# Mutational analysis of a nanobody designed against a DUF4242 domain-containing protein

Target, a bacterial DUF4242 domain-containing protein: MRGTISSDGEISMPRYLVTRTLPPLSQEQLAAVGKSVVATCDRMGMQWVRSHITSDGKRSFCEFEAPSAEACRKHAEAAGLPVDEVIAIGAEIGPDQFR

Starting nanobody, numbered sequentially like the target: QVQLQESGGGLVQAGGSLRLSCAGSGRISDDFVMAWFRQAPGKEREFVSSIFPSASLPVYRDSVKGRFTIARDNAANAVYLQMNSLKPEDTAVYYCAAFDQVDLESYWGQGTQVTVSS

The two are predicted to dock like this:
Amino acid sequence: MRGTISSDGEISMPRYLVTRTLPPLSQEQLAAVGKSVVATCDRMGMQWVRSHITSDGKRSFCEFEAPSAEACRKHAEAAGLPVDEVIAIGAEIGPDQFR
Amino acid sequence: QVQLQESGGGLVQAGGSLRLSCAGSGRISDDFVMAWFRQAPGKEREFVSSIFPSASLPVYRDSVKGRFTIARDNAANAVYLQMNSLKPEDTAVYYCAAFDQVDLESYWGQGTQVTVSS
Repeated sequence: MRGTISSDGEISMPRYLVTRTLPPLSQEQLAAVGKSVVATCDRMGMQWVRSHITSDGKRSFCEFEAPSAEACRKHAEAAGLPVDEVIAIGAEIGPDQFR
Repeated sequence: QVQLQESGGGLVQAGGSLRLSCAGSGRISDDFVMAWFRQAPGKEREFVSSIFPSASLPVYRDSVKGRFTIARDNAANAVYLQMNSLKPEDTAVYYCAAFDQVDLESYWGQGTQVTVSS
């Protein structure tokens, strides 16, 4: 079930996967980028759930809770990062759900 | 409050170079992420490059890496995009943007046309 962030802080938000193409980043560069991502999430009422970065460092798959795909695009702009796609996630499943 | 003004666009032959400038009418804070975007007719606006304040980290879309260089000059209150080895697919209106990481404000210029002829 999808939801929205409300002014009273209720957490019931859709989830999005934001994909990016970037050069491999040094540890210092990743720290700067990560701080920007966190700060921008805090100001926009979004939550950064996790990111997966490919072993060659050239692709990232960043998972956010956000009210809309447009919010994710605005977040990326404000964080200074490229976007290839913003993909709405309809379900999250794992092995514990099938035991 | 910041207003951004791009300049340096124009018509150039493939393989040529242009340098875009982005001047602020108000102070461009050391804390802003500065960026260039572009939009070709019939296409969505796309990220080109950004430069982060803390690490002086330039970030580029993959298709321009090695050809474009972003630079920030805080003393001149300006950001630049040096564009080398231009290709017809680089033809677009180029926009400068500034993102205030404290107030979550964004500022955009009006854009400058870059046209690369074959």

None of these binders was made or assayed, and all structures and binding effects are computed predictions.

## CDR2 and the target's L22 and Q29

In trial 1, the verdict on L57H+V59W was greatly reduced predicted binding. Binder L57 had rested against target Q29 and binder V59 against target L22, but the variant could not be placed reliably. A more polar residue at 57 or a bulky indole at 59 may have spoiled this fit.

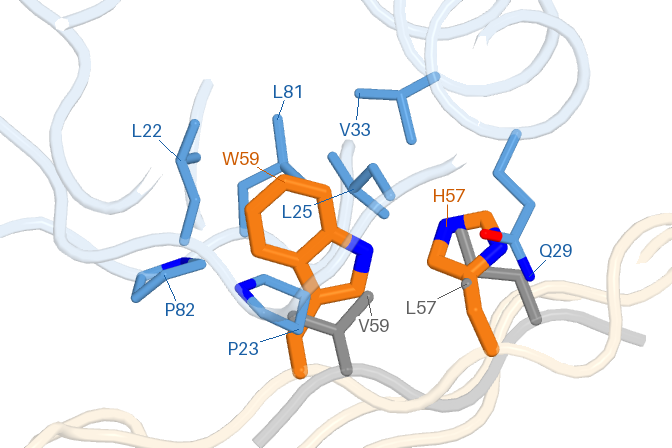
V59W and L57H near target L22, Q29 and P82, with old side chains gray, new ones orange and target residues blue. Dashes in these pictures mark polar contacts in a single prediction; some don't hold up in repeat predictions, and the text doesn't count them.

## CDR3, CDR1 and the target helices

Predicted affinity following F99I+Q101T+L104G in trial 2 was about the same. Binder I99 kept target A78 but lost E77, T101 touched target S36 without the former hydrogen bond, and G104 gave up packing against target R43 and M44. Binder E105 gained a salt bridge to R43, possibly offsetting these losses. The starting design remained the incumbent.

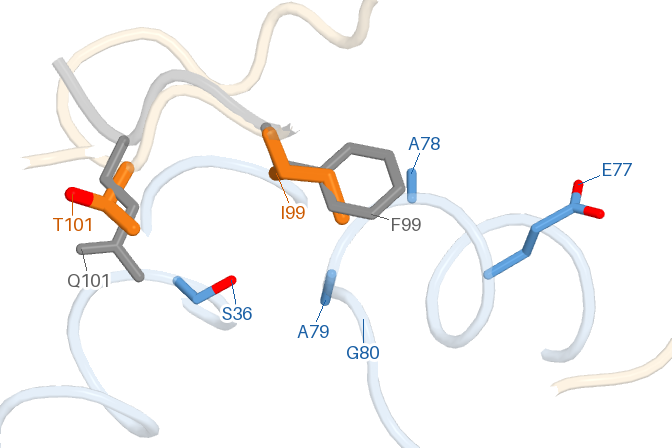
Q101T and F99I near target S36, E77 and A78, with the old binder superimposed on the new pose.

Carrying V33T+D100N, the modelled complex in trial 3 appeared less stable than the incumbent. Binder V33 had grazed target S36, A79 and G80, whereas threonine grazed only G80. Neutralizing binder D100 removed a marginal contact with target R43 and perhaps some electrostatic attraction, although such faint contacts explained little.

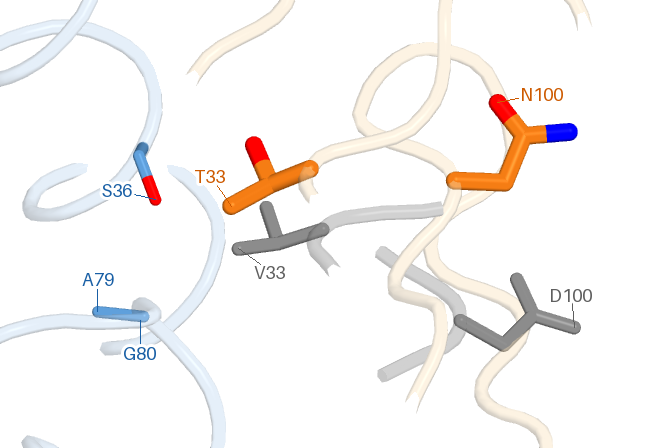
V33T and D100N near target S36, A79 and G80.

## CDR2 and the target's L22 and P82

In trial 4, V59I improved predicted affinity for the target. Binder I59 kept valine's contact with target L22 and also reached P82, suggesting that the extra carbon filled space between these nonpolar loop residues. The variant became the incumbent, despite binder R45 now lying near the like-charged target K74.

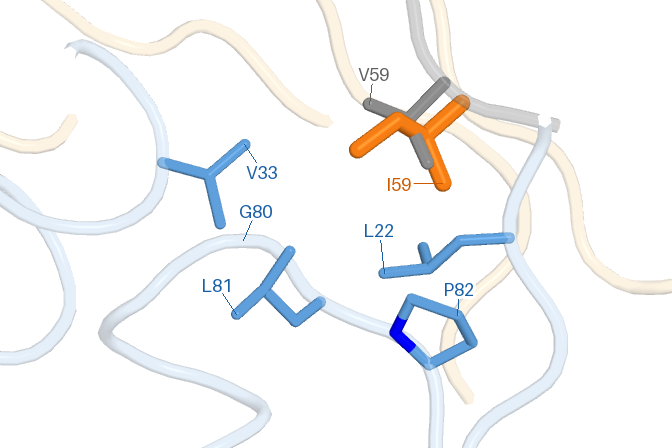
V59I near target L22, L81 and P82.

## CDR3 around the target's R43 and A78

Once F99L+E105V+S106L was introduced in trial 5, the predicted interaction persisted essentially unaltered. Binder position 99 loosened its contact with target A78 while L106 packed against that residue, a plausible even trade. V105 lost only the glutamate's glancing contact with target R43. The incumbent was kept.

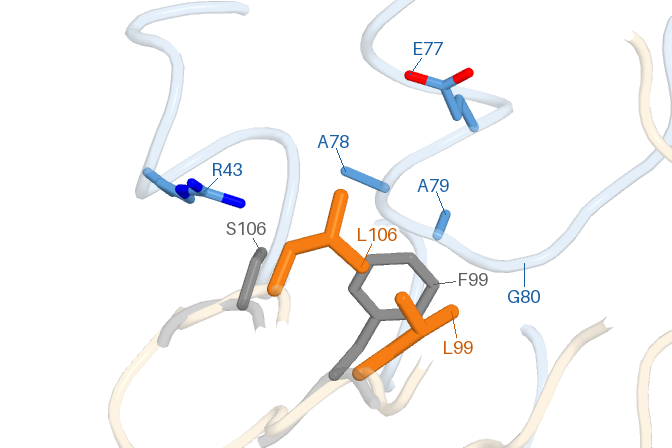
F99L and S106L near target R43, E77 and A78.

The verdict on V102T in trial 6 was essentially unchanged predicted binding, and it was not adopted. Neither similarly shaped residue touched the target consistently. A contact between binder D62 and target T21 disappeared at no evident cost.

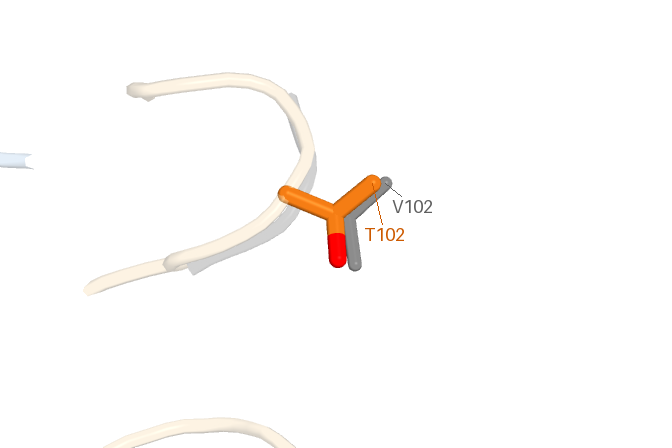
V102T, with no target residue close enough to be drawn.

## CDR2 at the target's G80 loop and adjoining helix

Predicted affinity following S50P in trial 7 was much lower. Binder S50 had sat against target G80 and hydrogen-bonded to its backbone, whereas the proline variant had no dependable binding mode. Glycine leaves its backbone accessible to a small polar partner. Proline cannot donate a hydrogen bond and may also have distorted the binder's own backbone.

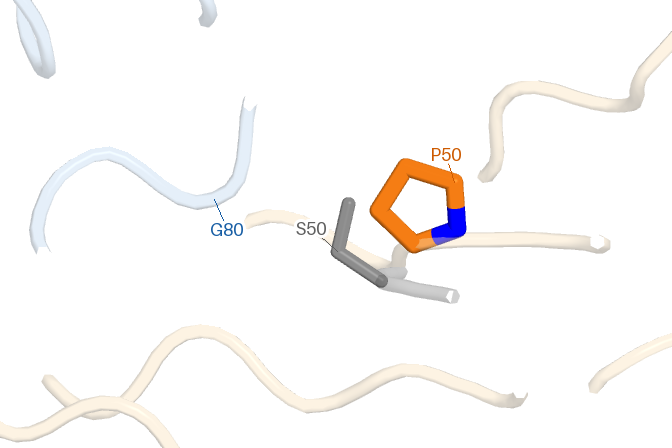
S50P beside target G80.

Carrying S50H+S54R+D100N, the modelled complex in trial 8 appeared far less stable than the incumbent, and its geometry was uncertain. Histidine was probably too large for serine's place against target G80. However, binder S54 and D100, which had brushed target A32 and R43 respectively, changed too, so the cause was not isolated.

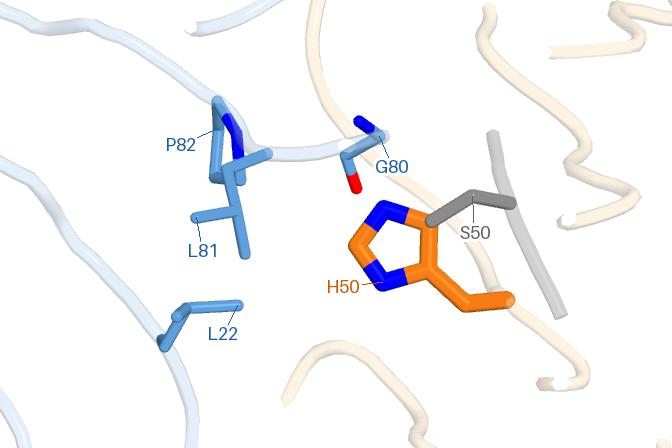
S50H near target G80, L81 and P82.

In trial 9, S50E+L57T+I59V sharply weakened predicted affinity, leaving no credible arrangement on the target. Glutamate replaced the binder's hydrogen-bond donor at target G80 with a longer, charged group. The other mutations shortened binder side chains that had covered target L25 and Q29 (L57) and L22 and P82 (I59). Valine at 59 had supported a complex earlier and was unlikely to explain so large a loss alone.

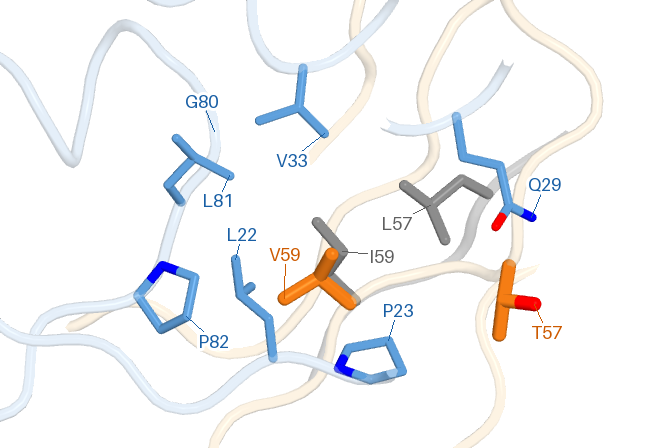
I59V and L57T near target L22, Q29 and P82, with the variant superimposed on the earlier design's pose.

Once S50E+F52M was introduced in trial 10, the predicted interaction weakened severely, and no trustworthy placement emerged. Binder F52 had spanned target A32, V33, S36, G80 and L81, a largely nonpolar patch suited to a flat ring. Flexible methionine may have covered it poorly, though losing the S50 hydrogen bond could have been enough.

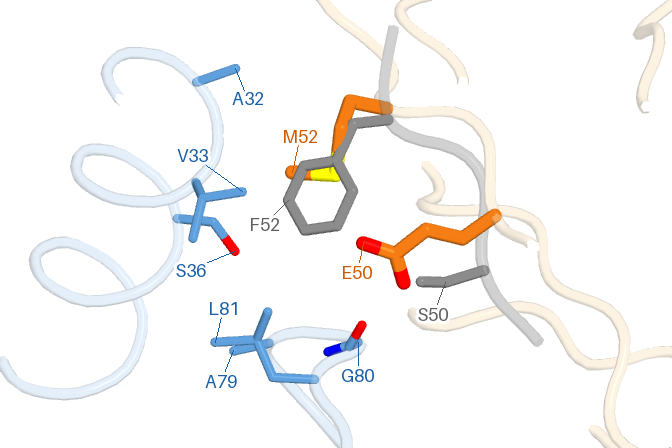
F52M and S50E near target V33, S36, G80 and L81.

The verdict on F52W+L57V in trial 11 was greatly reduced predicted binding, with the complex poorly defined although binder S50 was intact. Tryptophan may have overfilled phenylalanine's site at target V33 and L81, or valine may have fallen short of target L25 and Q29.

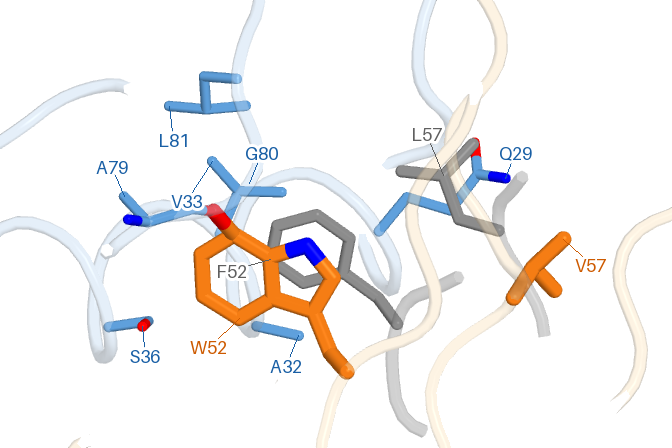
F52W and L57V near target Q29, V33 and L81.

Predicted affinity following F52A+Q101L+L104P in trial 12 was much lower, and the binder could not be positioned with confidence. Alanine removed the ring covering target V33 and L81. Leucine could not reproduce binder Q101's hydrogen bond to target S36, and proline may have reshaped the backbone through which binder L104 bonded to target R43. Any of these could have contributed.

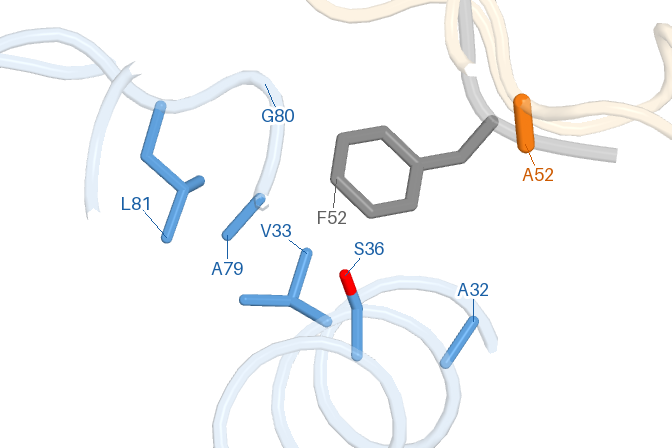
F52A near target A32, V33 and L81.

Carrying A55K, the modelled complex in trial 13 appeared less stable than the incumbent. Binder A55 had nestled against target E28 and Q29, and lysine exchanged this packing for a salt bridge to E28. An exposed ion pair competes with water and restrains a flexible side chain, so it may have been worth less than alanine's close fit.

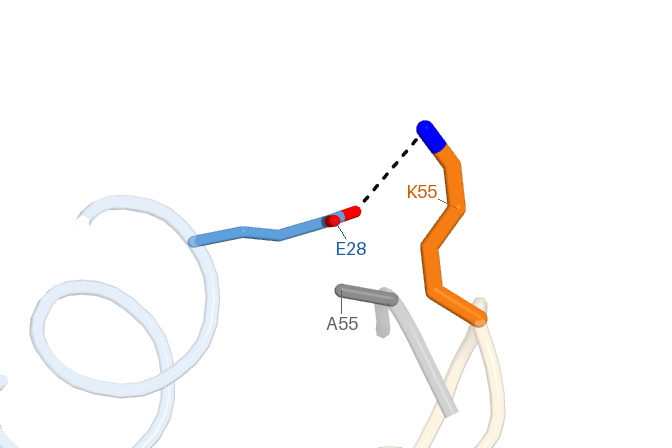
A55K beside target E28, with the old binder superimposed on the new pose.

## CDR3 along the target helices

In trial 14, L104I weakened predicted affinity. Binder position 104 shifted from target A39 and R43 to T40 and R43, losing its backbone hydrogen bond to R43. Binder Q101 and V102 gained hydrogen bonds to target A78 and R43 respectively, but binder A55 lost target Q29 and L57 lost target L25. Branching next to the backbone may have shifted the whole binder at CDR2's expense.

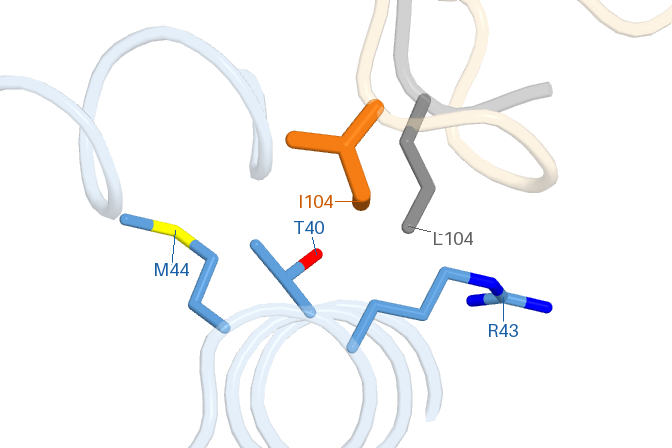
L104I near target T40, R43 and M44, with the old binder superimposed on the new pose.

Once F99I+L104G+S106N was introduced in trial 15, the predicted interaction strengthened, and the variant became the incumbent. Binder I99 retained target A78, while G104 only skimmed target A39 and R43. Where serine had grazed R43, N106 packed against A78 and hydrogen-bonded to its backbone. Binder Q101 moved its hydrogen bond from target S36 to the A32 backbone. F99I+L104G had been neutral in trial 2, which suggested a role for N106, but that variant also differed at positions 59 and 101.

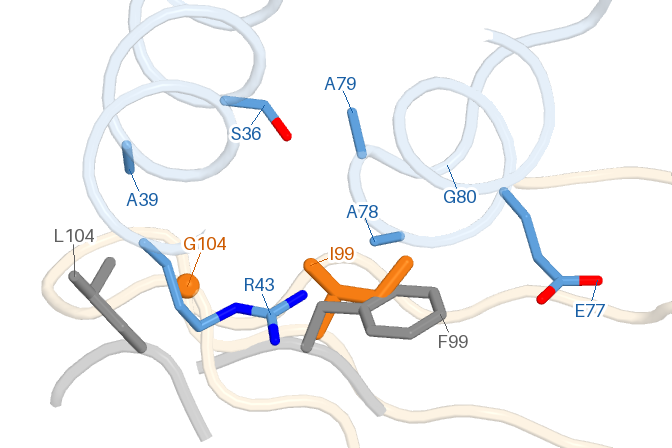
F99I and L104G near target A39, R43 and A78.

The verdict on I99V in trial 16 was essentially unchanged predicted binding. Valine kept target A78 and also touched A79, suggesting that either branched aliphatic residue suited these alanines. The incumbent retained I99.

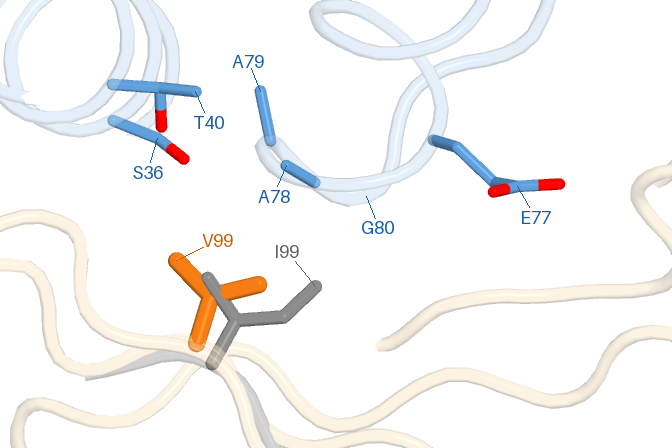
I99V near target E77, A78 and A79.

Predicted affinity following P53L+Q101S in trial 17 was much higher, and both mutations entered the incumbent. Binder position 53 made no lasting target contact before or after. S101 stayed against target S36 but gave up glutamine's contact with K35 and hydrogen bond to A32. Binder I99 gained target A79, while F52 lost S36. These contacts did not explain the size of the gain, which might have come from freeing CDR2 of a proline or from easing CDR3 against the helix.

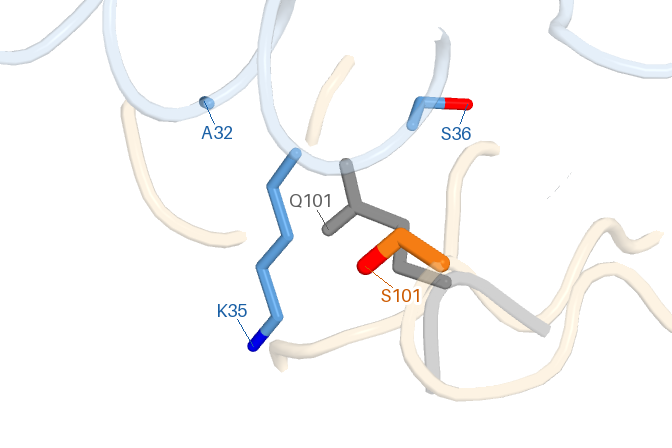
Q101S near target A32, K35 and S36.

Carrying E105Q, the modelled complex in trial 18 appeared about as stable as the incumbent, which was kept. Binder Q105 still lay against target R43, with a hydrogen bond replacing glutamate's salt bridge. The negative charge therefore seemed dispensable.

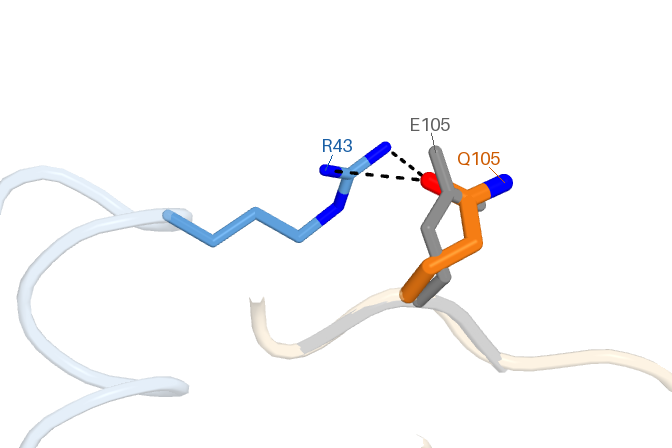
E105Q beside target R43.

In trial 19, N106V left predicted affinity about where it was and was not adopted. Valine preserved packing against target A78 without asparagine's hydrogen bond, while binder R45 again approached target K74. Covering A78 may thus have mattered more than bonding to it.

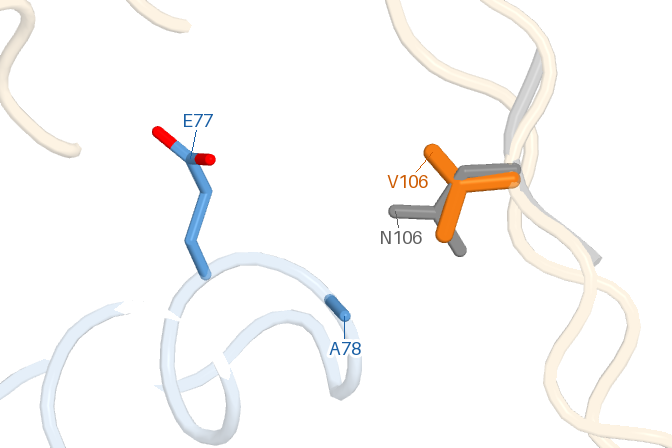
N106V near target E77 and A78.

## The interface as a whole

The best design came from trial 17 and carried P53L+V59I+F99I+Q101S+L104G+S106N. It had a confidently modelled interface and was predicted to bind far better than the starting nanobody.

Final sequence: QVQLQESGGGLVQAGGSLRLSCAGSGRISDDFVMAWFRQAPGKEREFVSSIFLSASLPIYRDSVKGRFTIARDNAANAVYLQMNSLKPEDTAVYYCAAIDSVDGENYWGQGTQVTVSS

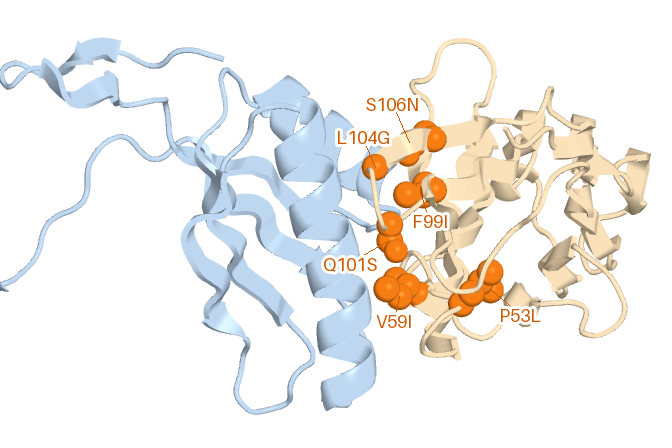
The final complex, with the target pale blue, the binder pale orange and side chains that differ from the start as orange spheres.

The predictions favored a closely fitted CDR2. This meant serine at binder position 50 bonding to the target G80 backbone, phenylalanine at 52 over target A32, V33 and L81, and alanine at 55 against target E28 and Q29. It also meant leucine at 57 on target L25 and Q29, and isoleucine at 59 between target L22 and P82. Positions 52 and 57 were only varied alongside others, so their preferences were less certain. In the unmutated framework, binder F47 covered target G80 to P82, while F37, W108 and a salt bridge from R45 engaged target E77.

CDR3 appeared more tolerant. The favored arrangement had isoleucine or valine at 99 on target A78 and A79, glutamate or glutamine at 105 against target R43, and asparagine or valine at 106 on A78. Serine at 101, against target S36, and glycine at 104 came only within successful combinations, as did leucine at 53 in CDR2.

The predictions argued against proline at 50, lysine at 55, isoleucine at 104 and the V33T+D100N pair, and every variant that replaced binder S50, F52 or L57 fared far worse. On this target, they favored preserving close packing over adding bulk or charge.